How does a small helical protein hold on to a surface that mixes greasy side chains with long, charged ones? It has to cover the exposed hydrocarbon while leaving the charges either paired or in water. The target that poses this problem is a PH domain-containing protein from Mytilus, possibly just one domain of it, and the binder is a 63-residue minibinder. Every structure and binding effect here comes from computation, not experiment.

Target sequence: MRIDDGILTYIAASITVPITRQGFLWKKGENGNFLRRWFVLKRNMLFYFEKMNDKKPHGVIILEGVIAKRAADYSGLVFEISPSTGTEGRRYLLEASSDSEMKSWITSLSHSSFEVIKKQYEFLKKEYEKRLKRKKNPCDKPCS

Starting binder: HIHLSAPMLKALASIFAEGASIHIRKYIRKVDNGDQEGLDEAREKAREAVKQADAALYIVDNQ

This is the structural model for those sequences.
């Protein structure tokens, strides 16, 4: 069973979650070269595409358990997305076209934790279920 | 087969849960305001989104 390509395409194309930021950045590849990719940030998932109008992402960077900051071992406008203390994952290197753009991306890559989102969803789900029961029992006031 | 990491599973579940929360708020707003326009459609979109979010959360809990 293969789910990764279908899930990525579904997340990029069909979830009604607002785009936080999008734009071109240069991403360091496995061969060490920086390649231009189109980035789309939706909440805690950073999708990247070979071309702006591609429907299928080339990949995704997961923002849970990571930090975004200037890459101290590089000059210029390179920032990193890397695991925070006590988490596993890869280090990603991204180059912006200006200092202002780099700072904006670092700020935008802040994310809400899974636990906060889950708790909010569970509360709303209970409120939703209450409204379903009201529809089944439309009279809510005392009678007689 | 592809095995998704715990951070990736949580990220996916977060997206689905937030999507479901958006649809739930739209449905609740219509119910509370007595807005009949598109009420059945809003209920069905919330129902489908809740199913997807619950499935994603189940996977996180059973990784």
């Amino acid at each position: 069973m293969r789910i990764d390509d279908g899930i990525l395409t579904y997340i990029a194309a069909s979830i009604t979650v607002p785009i936080t930021r999008q734009g071109f950045l240069w991403k360091k590849g496995e061969n060490g070269n920086f390649l231009r990719r189109w980035f789309v940030l939706k909440r805690n998932m950073l999708f990247y595409f070979e071309k702006m109008n591609d429907k299928k992402p080339h990949g995704v960077i997961i923002l849970e358990g990571v930090i975004a900051k200037r890459a101290a071992d590089y000059s210029g406008l390179v920032f990193e997305i890397s695991p925070s203390t006590g988490t596993e994952g890869r280090r990603y290197l991204l180059e912006a076209s200006s200092d202002s753009e780099m700072k904006s991306w670092i700020t935008s890559l802040s994310h809400s934790s899974f636990e906060v989102i889950k708790k909010q969803y569970e509360f709303l789900k209970k409120e939703y279920e209450k409204r379903l029961k009201r529809k089944k029992n439309p009279c809510d006031k005392p009678c007689s | 087969h592809i095995h998704l990491s715990a951070p990736m599973l949580k990220a996916l579940a977060s997206i689905f849960a937030e999507g479901a929360s958006i649809h739930i708020r739209k449905y609740i707003r219509k119910v509370d305001n007595g807005d009949q326009e598109g009420l059945d459609e809003a209920r069905e979109k919330a129902r489908e989104a809740v199913k997807q979010a619950d499935a994603a959360l189940y996977i996180v809990d059973n990784q």

At the start, the binder's two helices lie along a target helix running from F114 to K135, and its first helix also reaches the target's M45 and I62. Each round makes one edit to the working design, the best one so far.

## Round 1: position 13

What does A to M at position 13 do, where the first helix rests an alanine against the target's F114?

The modelled interaction stays about the same, and the alanine is kept. Methionine finds no steady partner, so its extra length probably goes unused.

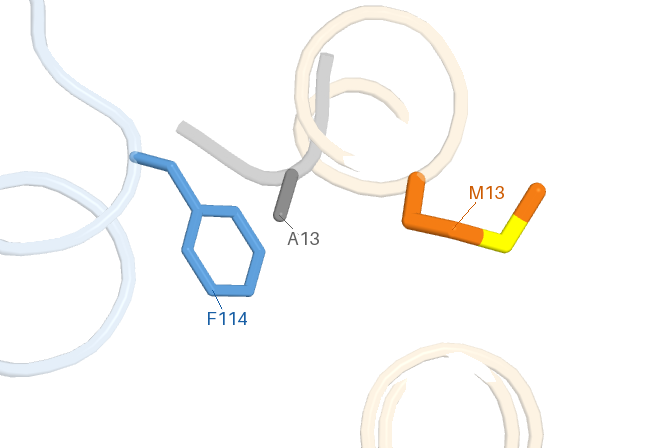
A to M at position 13 beside the target's F114, with the old side chain gray, the new one orange and target residues blue. In every panel, a dashed line is a polar contact in that particular model; the text follows the consensus of the predictions, so the two can differ.

## Round 2: position 7

Proline, early in the first helix, only grazes the target's I62 and E64. What comes of P to Y at position 7?

The modelled interaction gets stronger, and the edit enters the working design. Tyrosine packs against the target's I62, and binder M8 picks up target I7, although binder A11 and I15 lose contacts. The broad ring likely covers hydrophobic surface that proline cannot reach.

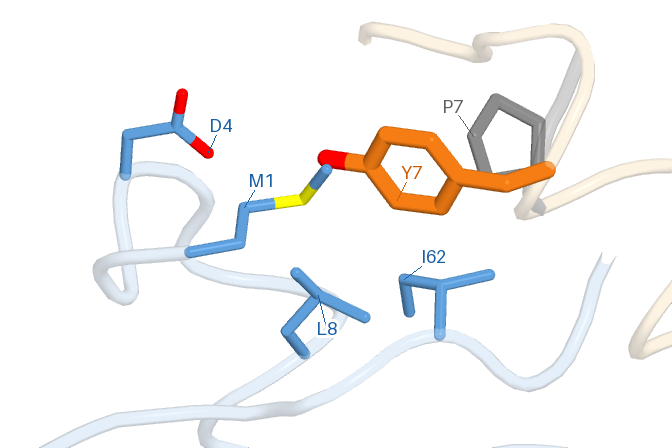
P to Y at position 7, overlaid near the target's M1, D4, L8 and I62.

## Round 3: position 15

How does I to E at position 15 fare, given that the isoleucine leans on the target's R43?

There is no real change in the modelled interaction, so isoleucine stays. Glutamate hardly reaches the arginine and forms no salt bridge. Placing an opposite charge nearby does not ensure a pair.

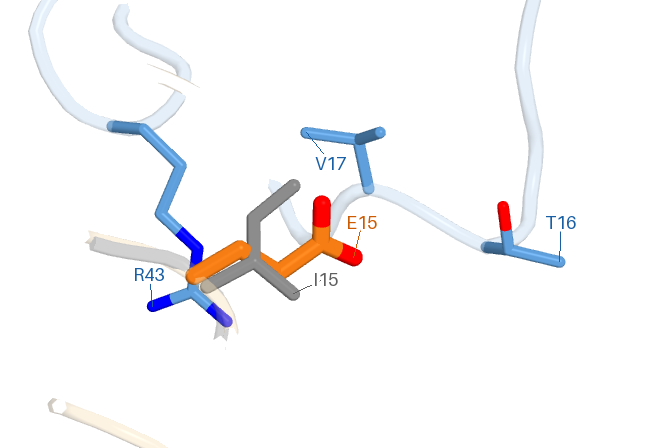
I to E at position 15, with the target's T16, V17 and R43.

## Round 4: position 24

This isoleucine touches the target's Y121, L124, K125 and Y128. What happens with I to V at position 24?

The modelled interaction holds about level, and the edit is set aside. Valine retains L124 and Y128 while losing the other two, which suggests some tolerance for a smaller hydrophobic group.

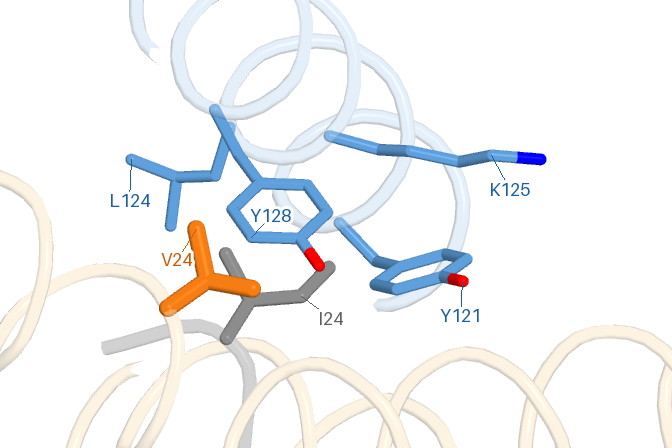
I to V at position 24 among the target's Y121, L124, K125 and Y128.

## Round 5: position 10

What does reversing a charge do, with K to E at position 10, where lysine lies against the target's E64 and F114?

It leaves the modelled interaction much as it was, and lysine remains. Glutamate keeps the F114 contact and hydrogen bonds to target N44, but sits near the like charge of E64. These effects may offset each other.

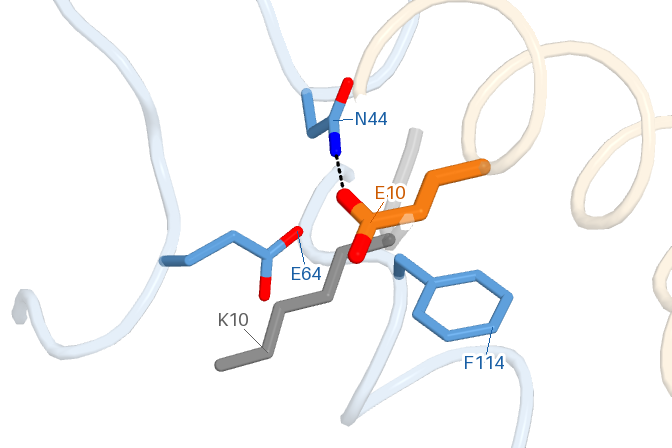
K to E at position 10, with the target's N44, E64 and F114.

## Round 6: position 54

In the second helix, aspartate hydrogen bonds to the target's Y121 and forms a salt bridge with K125. Does D to E at position 54 matter?

Hardly: the modelled interaction is similar, and aspartate stays. Glutamate preserves both links and adds packing, while binder V50 loses contacts with those same residues. Either acid seems to serve.

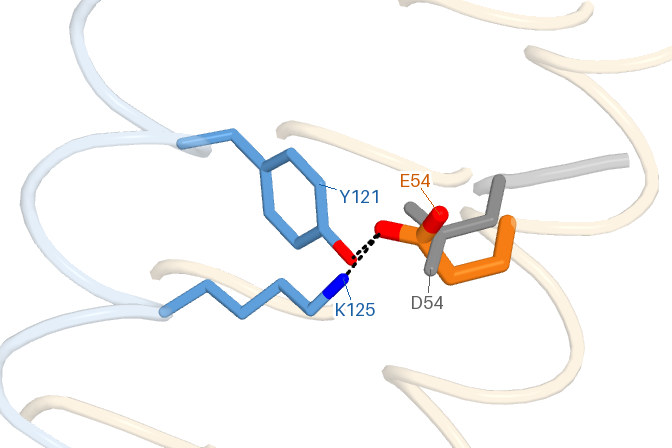
D to E at position 54 facing the target's Y121 and K125.

## Round 7: position 4

What follows from L to V at position 4, a loop residue that just brushes the target's I7?

The modelled interaction is essentially unchanged, so leucine is retained. Valine makes the same glancing contact, and little appears to depend on it.

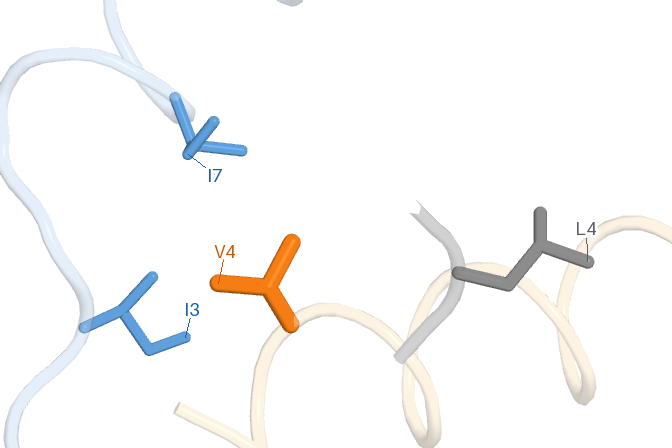
L to V at position 4, overlaid near the target's I3 and I7.

## Round 8: position 46

An alanine in the second helix sits against the target's Y128. How does A to L at position 46 turn out?

The modelled interaction is about as strong as before, and the edit is dropped. Leucine also meets Y128, but binder V50 loses that ring and binder R43 loses target L132. The added bulk may simply trade one contact for another.

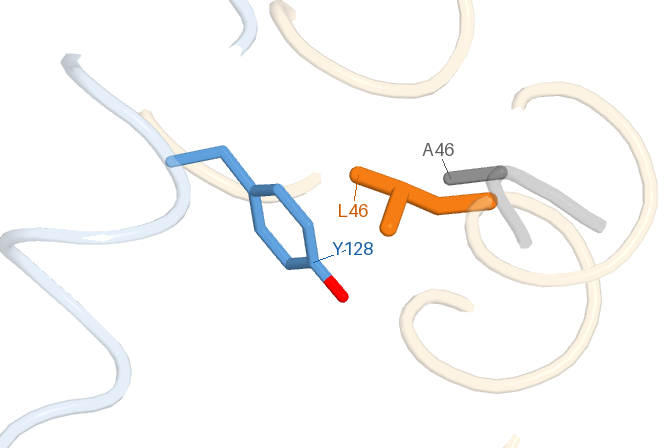
A to L at position 46 against the target's Y128.

## Round 9: position 28

What about I to V at position 28, where isoleucine spans the target's E127, Y128 and R131?

Little changes in the modelled interaction, and isoleucine stays. Valine holds only R131, so the other two contacts appear dispensable.

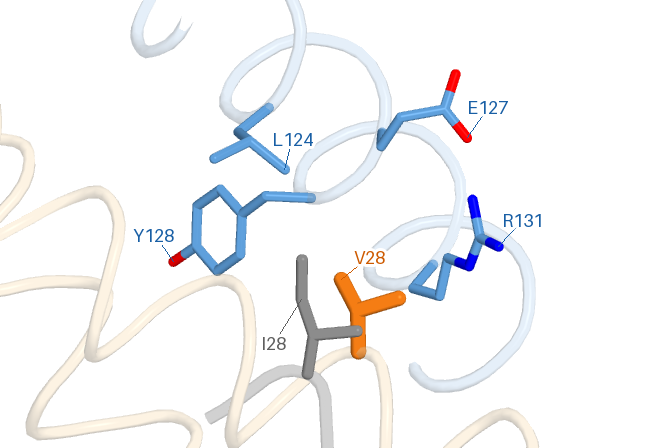
I to V at position 28, with the target's L124, E127, Y128 and R131.

## Round 10: position 40

This aspartate pairs with the target's K135 in the starting design but has no steady partner now. What is the effect of D to Q at position 40?

The modelled interaction barely moves, and aspartate is kept. Glutamine also lacks a partner, as fits a position that mostly faces water.

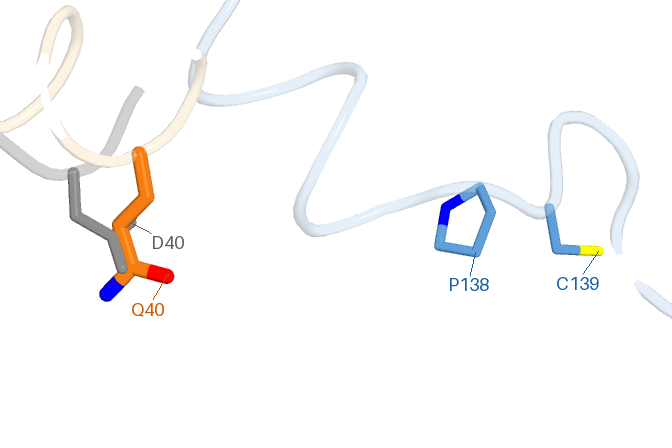
D to Q at position 40, with the target's P138 and C139.

## Round 11: position 47

How does the design respond to R to L at position 47, where arginine only skims the target's Y128?

The modelled interaction remains comparable, so the edit is not kept. The backbone at binder positions 43 and 47 now hydrogen bonds to Y128, while binder I28 loses its contact with the ring. This looks like a rearrangement without net gain.

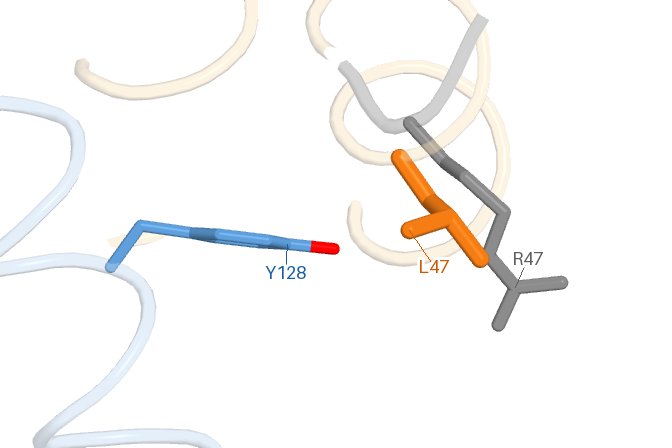
R to L at position 47 near the target's Y128.

## Round 12: position 46

What does A to I at position 46 do, replacing the alanine that touches the target's Y128?

Again the modelled interaction is roughly level, and alanine stays. Isoleucine contacts Y128, but binder I24, Y27 and I28 each lose a partner. As with leucine, bulk here seems to come at its neighbours' expense.

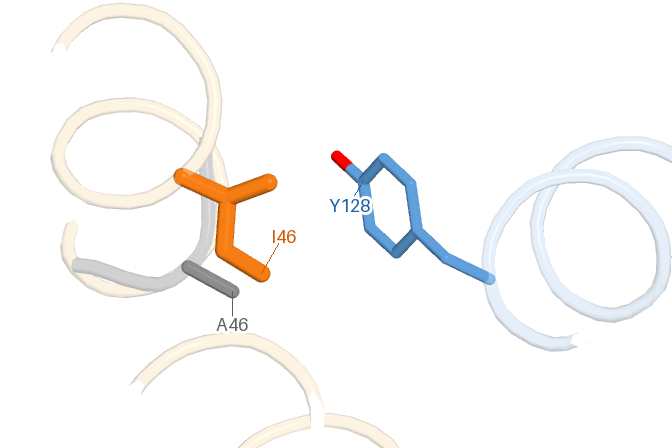
A to I at position 46 against the target's Y128.

## Round 13: position 25

Arginine lies along the target's L124. Does R to K at position 25 make a difference?

The modelled interaction shows no appreciable shift, and arginine remains. Lysine makes the same contact, probably because both offer a hydrocarbon stem.

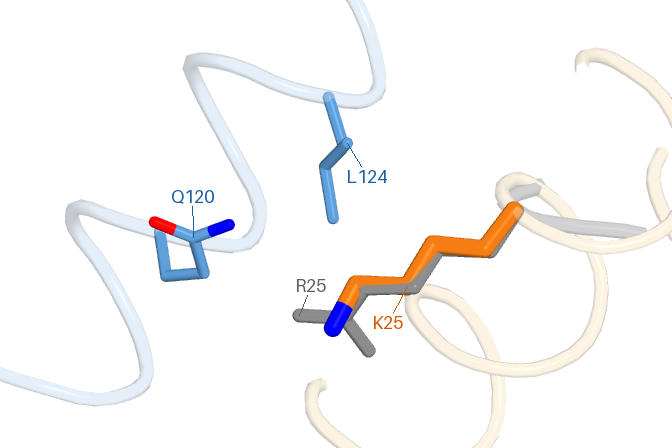
R to K at position 25, with the target's Q120 and L124.

## Round 14: position 20

What results from A to T at position 20, where alanine packs against the target's Y121?

The modelled interaction gets weaker, so alanine is kept. Threonine still touches Y121, but the hydrogen bond between that tyrosine and the backbone of binder V50 disappears, despite gains elsewhere. A branched, partly polar side chain may crowd the ring.

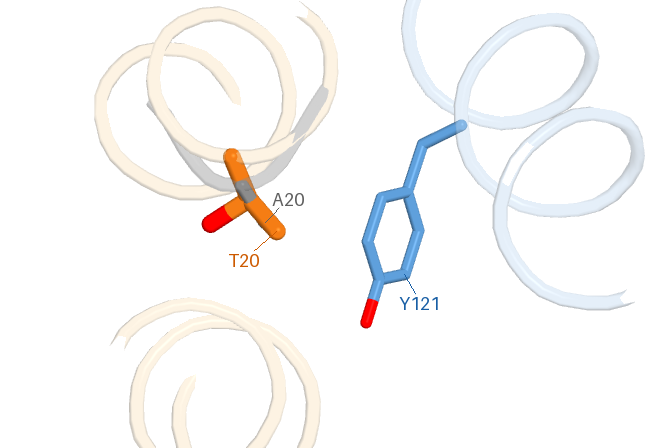
A to T at position 20 against the target's Y121.

## Round 15: position 5

This loop serine has no steady contact with the target. Where does S to E at position 5 lead?

To a stronger modelled interaction, and E5 joins Y7 in the working design. Glutamate merely grazes the target's I3, while binder A13 regains target F114 and binder M8 loses target I11. These contacts do not explain the gain.

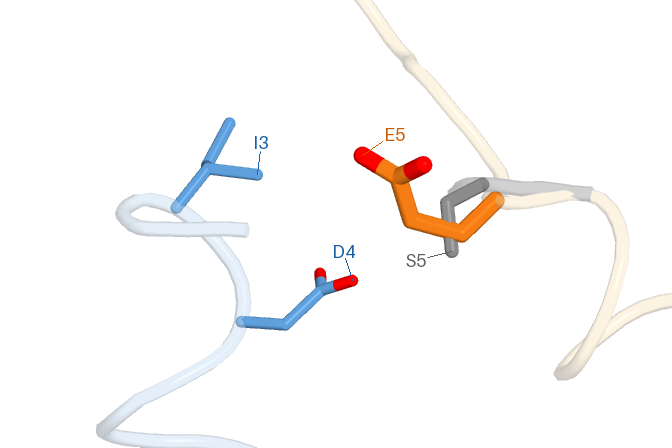
S to E at position 5 near the target's I3 and D4.

## Round 16: position 19

What happens on making G to Y at position 19, a first-helix glycine with no steady target contact?

The modelled interaction gets much weaker, and glycine stays. Tyrosine packs on the target's I7 and Y10, but the binder shifts, and its Y7 loses both target L8 and a backbone hydrogen bond with target N44. The ring probably cannot fit without displacing the binder.

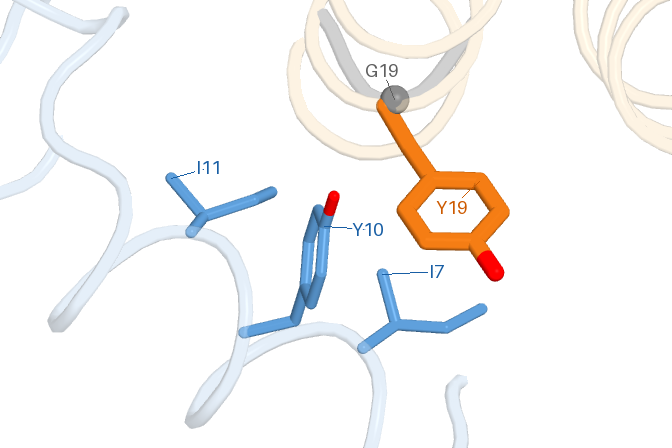
G to Y at position 19, overlaid near the target's I7, Y10 and I11.

## Round 17: position 43

The binder's own R43, in the second helix, rests on the target's L132. How does R to Y at position 43 fare?

The edit weakens the modelled interaction and is discarded. Tyrosine still touches L132, and binder D32 gains a salt bridge with target R134, so the contacts leave the loss unexplained.

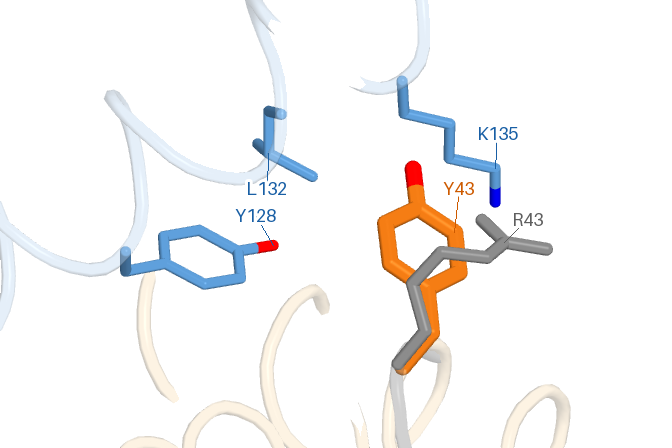
R to Y at position 43, overlaid near the target's Y128, L132 and K135.

## Round 18: position 7

The binder's tyrosine now packs on the target's L8, M45 and I62, with a backbone hydrogen bond involving target N44. What does Y to N at position 7 do?

The modelled interaction weakens, and tyrosine is retained. Asparagine turns to the target's E64, touching it and hydrogen bonding to its backbone. Like proline, it is probably too small to cover the hydrophobic patch.

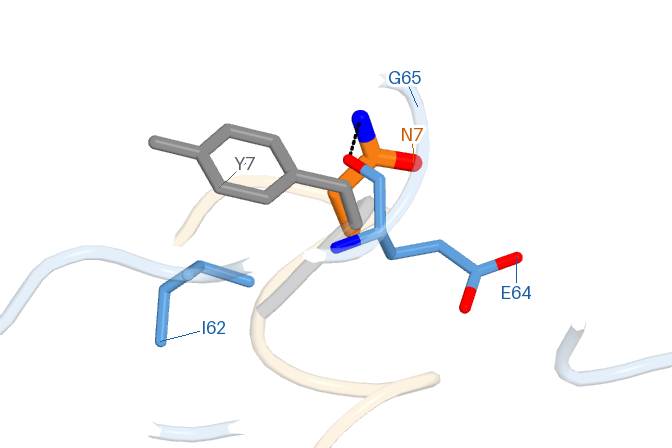
Y to N at position 7, overlaid near the target's I62, E64 and G65.

## Round 19: position 10

What comes of K to N at position 10, where lysine still contacts the target's E64 and F114?

A weaker modelled interaction results, so lysine stays. Asparagine keeps F114 but loses E64, while binder A13 loses F114 and binder E18 its salt bridge with target R43. Since glutamate is tolerated in round 5, side-chain length or helix preference may matter more than positive charge.

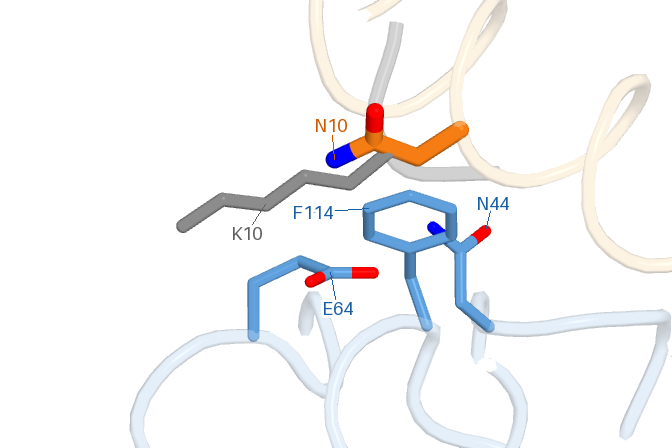
K to N at position 10, with the target's N44, E64 and F114.

## The resulting design

The best design carries P to Y at position 7 and S to E at position 5. Its modelled interaction is much stronger than the starting design's, and its interface is predicted with confidence.

Final binder: HIHLEAYMLKALASIFAEGASIHIRKYIRKVDNGDQEGLDEAREKAREAVKQADAALYIVDNQ

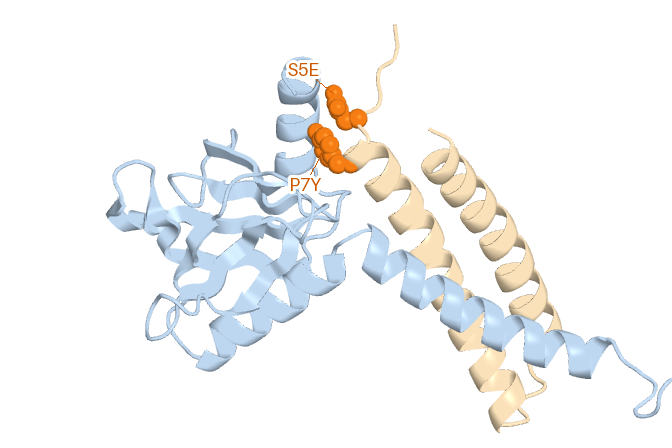
The final complex, with the target pale blue, the binder pale orange and the side chains at edited positions 5 and 7 as orange spheres.

## What does this target want?

The predictions favor a large aromatic residue at binder position 7, covering the target's L8, M45 and I62. They also favor glutamate over serine at position 5, for unclear reasons, and lysine or glutamate over asparagine at 10.

Along the target's long helix, the modelled interface rests on hydrophobic packing: binder A17, A20 and A53 meet Y121, L57 and V60 meet F114, and I24, Y27, I28 and V50 meet Y128. Binder acids at 18, 32, 54 and 61 pair with the target's R43, R131, K125 and K118, respectively. Many of these positions go untested, though valine is tolerated at 24 or 28, and glutamate at 54.

The predictions favor keeping glycine at binder position 19, alanine at 20 and arginine at 43, and extra bulk at 13 or 46 brings no computed gain. The edits to avoid are asparagine at 7 or 10, threonine at 20, tyrosine at 43 and, above all, tyrosine at 19, where new contacts come with a shift of the binder.